# Antibody Fv variants against a bacterial GyrI-like protein

The target is a bacterial GyrI-like small molecule binding domain-containing protein, or possibly one domain of it. The site comprises its N-terminal residues and first helix, together with parts of neighbouring helices, strands and a loop near the C-terminus.

Target sequence: MNQEEYIQLGLNGEAPLKIIMRGSIEEVETNKVGVVSIVFATMDKKLAAEKIKEWSSKESQSYYMVYSVPLDTDLTALEHYPSIAITKEDLA

Starting Fv: VH: QVQLVQSGAEVKKPGASVKVSCKASGYSDDVYTINWMRQAPGQGLEWMGWIMNLNDTTKYADKFQGRVTFTLDTSISTAYMELSRLRSDDTAVYYCARTSVKSGYYREYWGQGTLVTVSS VL: DVVMTQSPLSLPVTLGQPASISCRSSQSPSFFGMGPDLHWYLQKPGQSPQLLIYKVSNRASGVPDRFSGSGSGTDFTLKISRVEAEDVGVYYCMQDGKKPYTFGQGTKLEIK

In silico complex, binder last:
């Protein structure tokens, strides 16, 4: 699945709460580190779609992803749960 | 089962524009993506970009930025690709492909292709 | 851009014999743990492309098990264990892990 397909999966989820996460590579002193952040939360699916478009187009070096998030649930049990992998290749 | 039916072949002169339609049979409330590709005669496939059916979010390949526009009319389940300032090397078969993804569901459908010929 | 290089570009094969197609990418088709997003398509004569293999090794619905994909990093392979007449066409590898999405040049498979 590519990024757009995962975005579909995140937006098409039944839970009304949508969160957007950002994966980025930051320089801290002399090192590169991976940073994963929650940068937006909304109950508005259309607004979530607008924000992920806006940020992805403006900050092409970062990875943005949207997730549908049910409350009172072990999120790791979801097919598409809030997570971003920072790999050795990303830090090179 | 979704079928994508594209508009018919077109012959254009250099400098003109072309608008190709891509109509889906069947209804969906889900977010989906329409990718556009082209294939010059005897050549390989080239990705032009995509449109998503929520807020008409688009991405264009840099090569086509400024010349191509994707639109979507969800009321008639039809996507459009308009390519302007045509030149002879735009002669190709143009394809739409729909990708629909949700939990436990992945489908990819291709249109039949639309031949656009650009000649003087 | 991620350049996808296929080998061979022309592949004449005897019916019932195996065939193998190589695809090499200029960069890994992976991004933030998504990948490798490397896929194989078949375009039969006069038809639209159709998905055969997605994410390196997964067969699309309805694809016979004589088709298999493998690879990692930047080197990927499509194999057909026993070529049949219906396998004739042009095979493309494609990556959609990094934008723009890019295709290989195609490999034309023919029965000799």
């Amino acid at each position: 699945m590519n990024q757009e397909e995962y975005i579909q999966l995140g937006l098409n989820g039944e839970a009304p709460l949508k969160i957007i996460m950002r994966g980025s590579i930051e320089e801290v002193e002399t090192n590169k580190v991976g940073v994963v952040s929650i940068v937006f939360a909304t109950m508005d699916k259309k607004l979530a779609a607008e924000k992920i478009k806006e940020w992805s187009s403006k900050e092409s070096q970062s990875y943005y992803m949207v997730y549908s998030v049910p409350l009172d649930t072990d999120l790791t049990a979801l097919e598409h749960y809030p997570s971003i992998a920072i790999t050795k290749e990303d830090l090179a | 089962q979704v079928q994508l039916v594209q508009s018919g072949a077109e012959v254009k002169k250099p400098g003109a524009s072309v608008k190709v339609s891509c109509k889906a049979s069947g209804y969906s409330d889900d977010v989906y993506t329409i990718n556009w590709m082209r294939q010059a005669p005897g050549q390989g496939l080239e990705w032009m970009g995509w449109i998503m059916n929520l807020n008409d979010t688009t991405k264009y390949a840099d090569k086509f930025q400024g010349r191509v526009t994707f639109t979507l009319d969800t009321s008639i389940s039809t996507a459009y690709m308009e390519l302007s300032r045509l030149r002879s090397d735009d002669t190709a078969v143009y394809y739409c492909a729909r990708t629909s993804v949700k939990s436990g569901y992945y489908r990819e459908y291709w249109g039949q292709g639309t031949l656009v010929t650009v000649s003087s | 851009d991620v350049v996808m290089t296929q080998s061979p570009l022309s592949l004449p094969v005897t019916l019932g014999q195996p065939a193998s197609i190589s695809c090499r990418s200029s960069q890994s088709p992976s991004f933030f743990g998504m990948g490798p997003d490397l896929h194989w398509y078949l375009q039969k004569p006069g038809q639209s492309p159709q998905l055969l293999i997605y994410k390196v090794s997964n067969r699309a619905s309805g694809v016979p098990d004589r088709f298999s994909g493998s690879g990692s990093g930047t080197d990927f392979t499509l194999k057909i264990s026993r070529v049949e007449a219906e396998d004739v066409g042009v095979y493309y590898c494609m990556q959609d892990g990094k934008k723009p999405y890019t295709f290989g040049q195609g490999t034309k498979l023919e029965i000799k």

All structures and binding effects described here are computed, and none is measured. Antibody residues carry a VH or VL label and are numbered sequentially along each chain; unlabelled residues belong to the target. Each candidate is compared with the parent sequence, the best design up to that point.

## VL S30L

VL S30L, in CDR-L1, is predicted to leave binding about the same and is not kept. The starting Fv cannot be placed reliably on the target, and the new leucine finds no consistent partner.

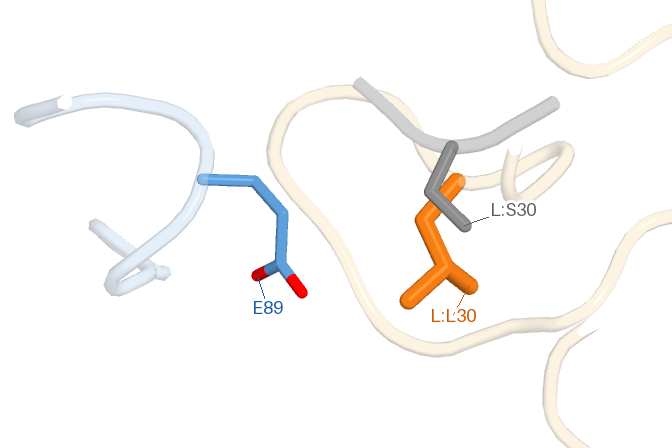
VL S30L with E89, showing the old side chain in gray, the new one in orange and the target in blue. The close-ups each come from a single predicted structure, whose polar contacts are dashed; the text goes by what most predictions agree on, which may be fewer bonds.

## VH D30I and VH L54Y

Pairing VH D30I in CDR-H1 with VH L54Y in CDR-H2 is predicted to weaken binding. The candidate loses a charge and gains an aromatic ring, but neither it nor the parent sequence has a dependable pose to explain the result.

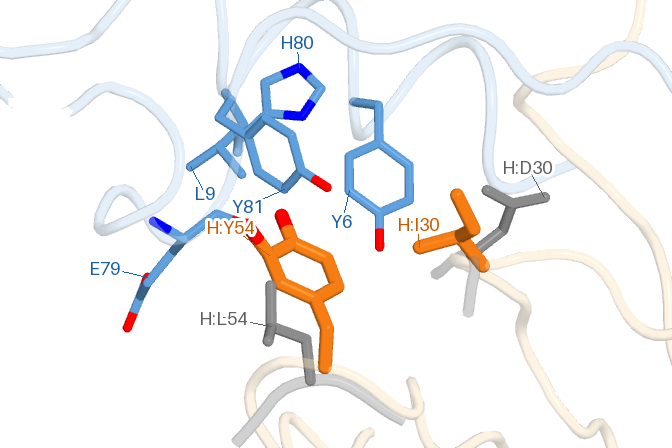
VH D30I and VH L54Y, superposed on the old residues, with Y6, L9, E79, H80 and Y81.

## VL F31L

The CDR-L1 mutation VL F31L makes no appreciable difference to predicted binding, so phenylalanine stays. Docking is uncertain with either the aromatic or the aliphatic side chain.

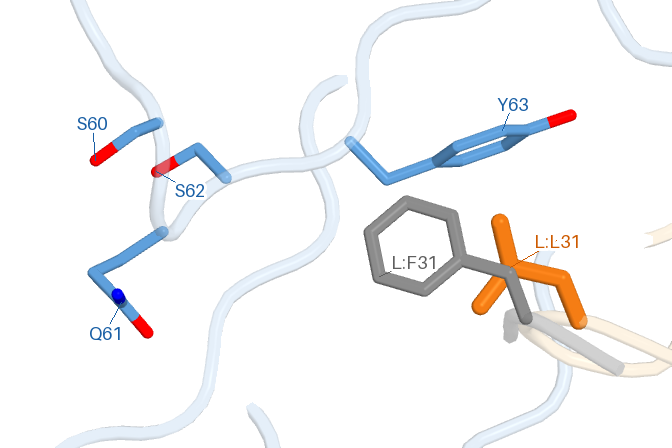
VL F31L with S60, Q61, S62 and Y63.

## VH N55R and VH T57Y

Together, VH N55R and VH T57Y are predicted to weaken binding. Both enlarge small polar residues in CDR-H2, but without a trustworthy pose the cause remains open.

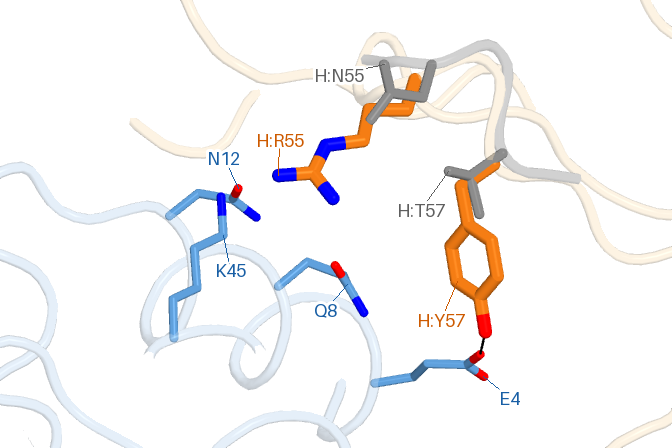
VH N55R and VH T57Y, superposed on the old residues, with E4, Q8, N12 and K45.

## VH G104H

With VH G104H, binding is predicted to weaken. Replacing glycine may restrict the CDR-H3 backbone, although there are no reliable contacts to test that idea.

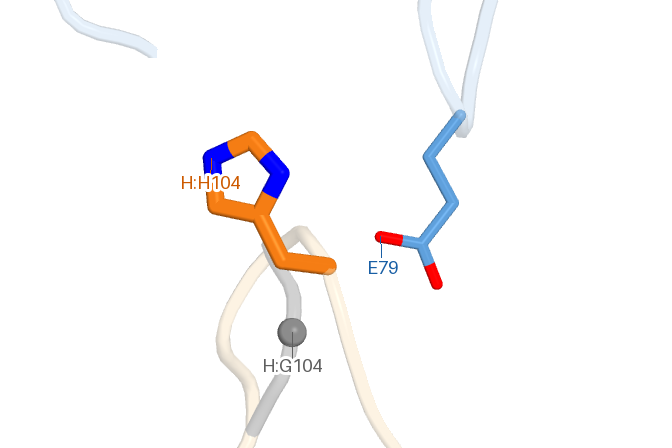
VH G104H with E79.

## VL D96A

VL D96A removes a carboxylate from CDR-L3 and leaves predicted binding essentially unchanged. The pose is still unresolved, and the starting Fv remains the parent sequence.

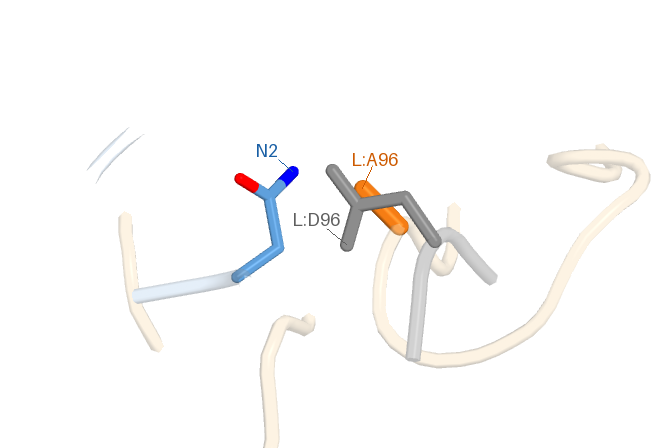
VL D96A with N2.

## VH S100E and VL D37S

Combining VH S100E in CDR-H3 with VL D37S in CDR-L1 is predicted to strengthen binding, and both are carried forward. The Fv now adopts a credible pose, in which VH E100 grazes Q8 and VL S37 rests against M1. Removing an aspartate near the acidic first helix may ease repulsion, but neither mutation is tested alone.

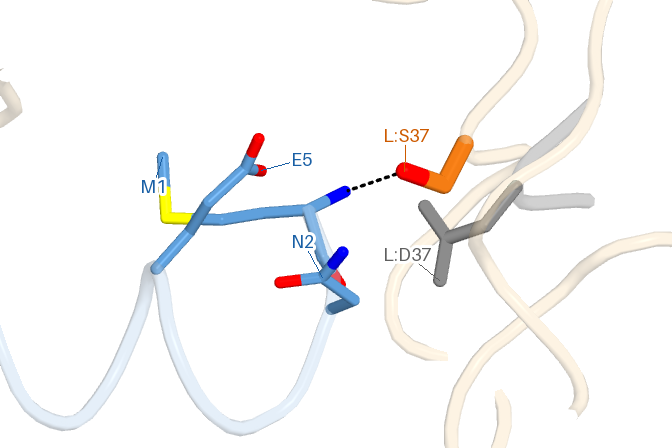
VL D37S with M1, N2 and E5.

## VH K102Y and VL F31M

This candidate carries VH K102Y and VL F31M and is predicted to weaken binding. In the parent sequence, VH K102 of CDR-H3 only brushes L9 and N12, whereas VL F31 nestles among N2, Q3, Y6 and Y63. The candidate has no well-defined pose. Losing a ring beside the target's tyrosines is a plausible cause, though the VH mutation may also contribute.

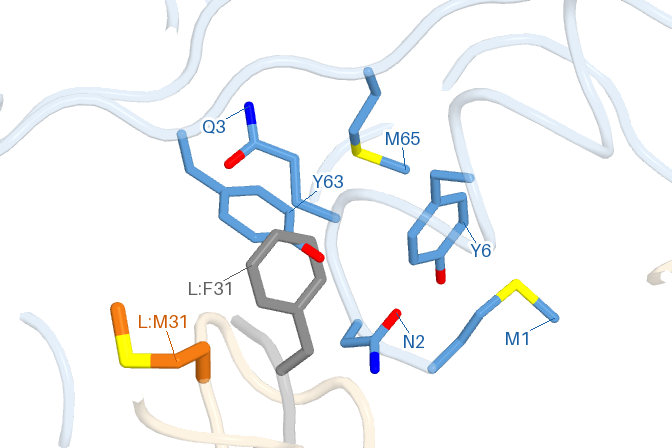
VL F31M with M1, N2, Q3, Y6, Y63 and M65.

## VH N55L

VH N55L is predicted to strengthen binding and joins the parent sequence. The asparagine lies against K53 and hydrogen-bonds to it through the backbone. Leucine preserves these interactions and also reaches E50, so it may benefit from covering the aliphatic stems of these charged residues.

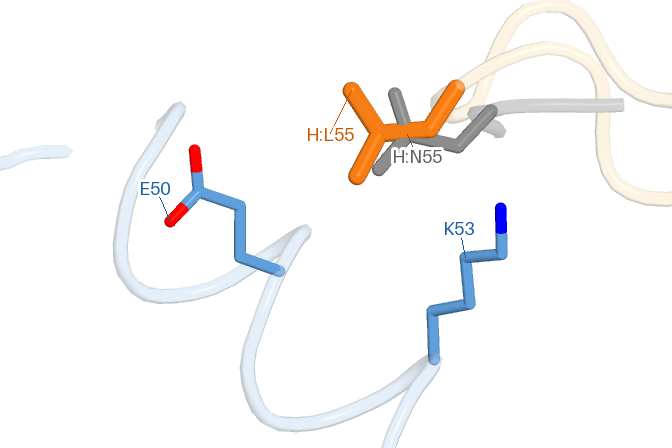
VH N55L with E50 and K53.

## VH Y32H and VH T33Q

The adjacent CDR-H1 mutations VH Y32H and VH T33Q are predicted to weaken binding. Histidine, like tyrosine, only skims Q8, while glutamine gives up the threonine's hydrogen bond to Q8 and leans on E4. Elsewhere, the hydrogen bond from VH W50 to E4 disappears, and VH E108 approaches the similarly charged E5. This poorer polar fit may outweigh new packing on E5 and I86.

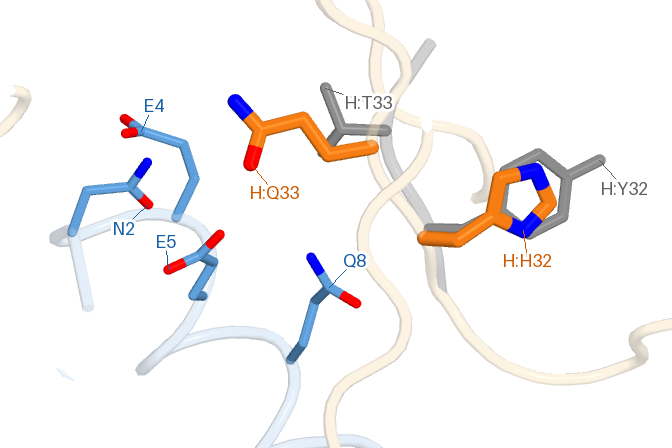
VH Y32H and VH T33Q with N2, E4, E5 and Q8.

## VH V101I and VL D96Y

When VH V101I accompanies VL D96Y, binding is predicted to weaken. In CDR-H3, isoleucine covers E5, Q8 and L9 as valine does, but loses the backbone hydrogen bond to Q8. The tyrosine looks locally favorable, replacing a like-charge approach to E5 with a hydrogen bond and also engaging M1. However, VH W50 and VL Y101 both lose their hydrogen bonds to E4, which may cost more than is gained.

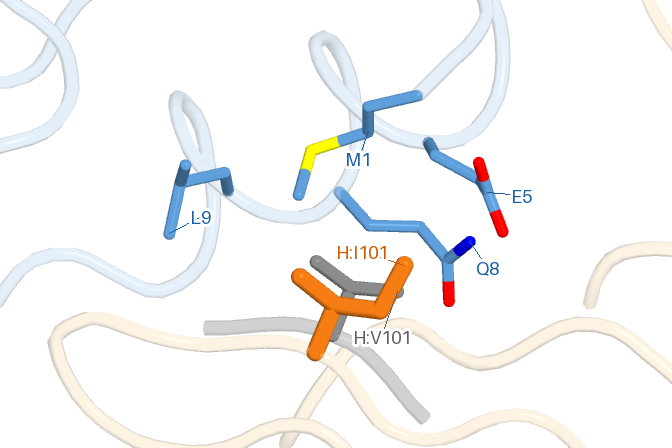
VH V101I with M1, E5, Q8 and L9.

## VH L55D

Predicted binding holds roughly level with VH L55D, and leucine is retained. Aspartate keeps the backbone hydrogen bond to K53 but no longer packs against E50 or K53, so hydrophobic contact appears not to be the only option here. A negative charge near the lysine might compensate, although no salt bridge is seen.

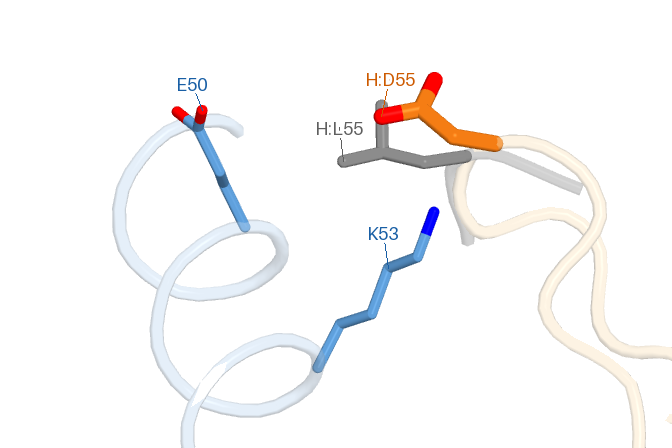
VH L55D with E50 and K53.

## VH V101S

The mutation VH V101S is predicted to strengthen binding and is adopted. Serine exchanges valine's packing on E5 and L9 for a hydrogen bond to E5, while the backbone bonds to Q8 and N12 persist. A small hydroxyl group probably suits this polar helix face better than a branched hydrocarbon.

Other contacts shift as well. CDR-L1 gains packing on M65 and I84 and a main-chain hydrogen bond between VL G33 and A85, whereas hydrogen bonds from VH G104 to E79 and from VH Y106 to E5 are lost.

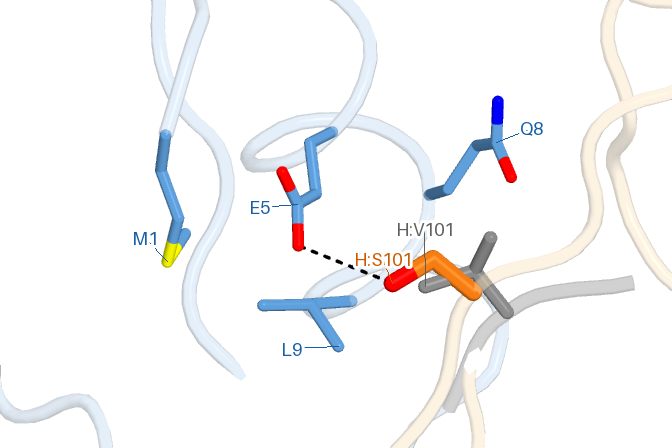
VH V101S with M1, E5, Q8 and L9.

## VH S101V and VL M34F

The reversion VH S101V, made alongside VL M34F in CDR-L1, is predicted to weaken binding. Valine recovers its packing but cannot replace the serine's hydrogen bond to E5. Phenylalanine touches only Y6, where methionine spans Y6, I84 and A85. The preceding candidate suggests that the reversion is costly, while the separate effect of VL M34F is unknown.

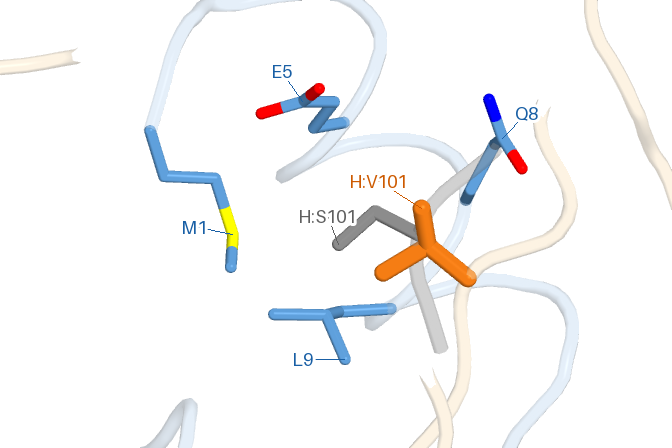
VH S101V with M1, E5, Q8 and L9.

## VH M52I and VL K99N

Jointly, VH M52I in CDR-H2 and VL K99N in CDR-L3 are predicted to strengthen binding, and both are kept. Their own contacts do not explain why: isoleucine sits against E4 just as methionine does, and asparagine forfeits the lysine's salt bridge to E4 without finding a stable partner.

The benefit may come from a resettling of CDR-H2. VH D56 gains a salt bridge with K53, and VH L55 trades its contacts with E50 and K53 for the nonpolar target residues A49 and I52.

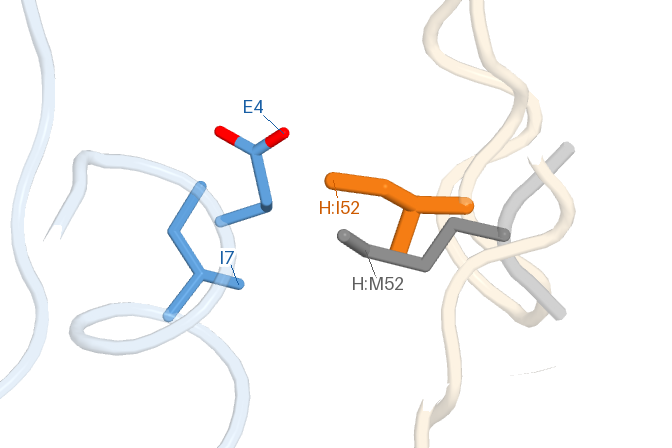
VH M52I with E4 and I7.

## VH T33I and VH T99Y

Introducing VH T33I in CDR-H1 with VH T99Y in CDR-H3 is predicted to weaken binding severely. In the parent sequence, VH T33 hydrogen-bonds to Q8 and VH T99 lightly touches it; the candidate can no longer be placed with confidence. Isoleucine lacks the hydroxyl and tyrosine may crowd the space around Q8, but their effects cannot be separated.

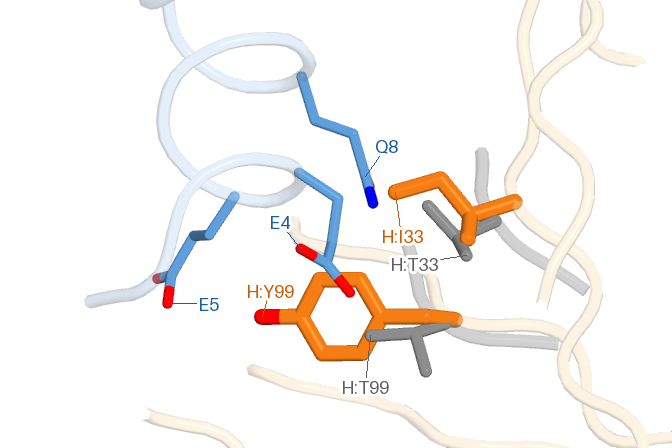
VH T33I and VH T99Y, superposed on the old residues, with E4, E5 and Q8.

## The resulting Fv and the target's preferences

The best design overall carries VH M52I, N55L, S100E and V101S, with VL D37S and K99N. It is predicted to bind far better than the starting Fv, and its interface is modelled with moderate confidence.

Final Fv: VH: QVQLVQSGAEVKKPGASVKVSCKASGYSDDVYTINWMRQAPGQGLEWMGWIINLLDTTKYADKFQGRVTFTLDTSISTAYMELSRLRSDDTAVYYCARTESKSGYYREYWGQGTLVTVSS VL: DVVMTQSPLSLPVTLGQPASISCRSSQSPSFFGMGPSLHWYLQKPGQSPQLLIYKVSNRASGVPDRFSGSGSGTDFTLKISRVEAEDVGVYYCMQDGKNPYTFGQGTKLEIK

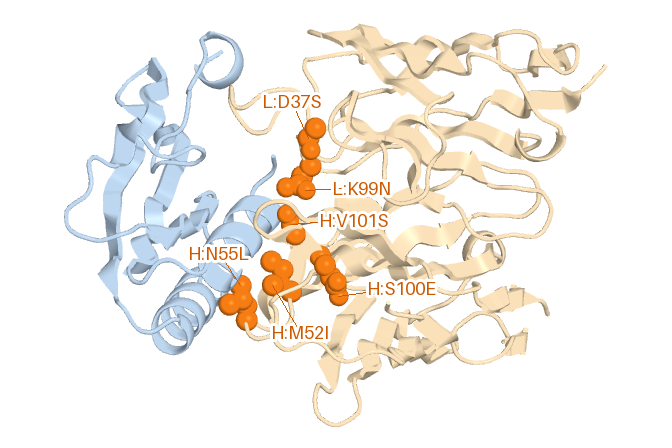
The whole final complex, with the target in pale blue, the Fv in pale orange and side chains that differ from the start as orange spheres.

Along the first helix, the predictions favor hydrogen-bonding partners. Small hydroxyl residues fit at VH 33, facing Q8, and at VH 101, whose side chain meets E5 while its backbone engages Q8 and N12. The aromatic donors VH W50 and VL Y101 hold E4, VL K55 pairs with E5, and VL D96 hydrogen-bonds to N2.

Beside that helix, the predictions favor hydrophobic coverage. VL F31, VL F32 and VL M34 spread over Y6, I25, Y63, M65 and I84, with VL G33 bonding to the backbone of A85. In CDR-H2, VH D56 pairs with K53 and VH L55 covers I7, A49 and I52, although aspartate at VH 55 does about as well in an earlier background.

The predictions argue against larger side chains at VH 33, 99 and 101, against disturbing the hydrogen bonds to Q8 and E4, and against replacing VL F31 or VL M34 in this pose. Apart from the preference for serine over valine at VH 101, these cautions rest on paired mutations and remain tentative for any single position.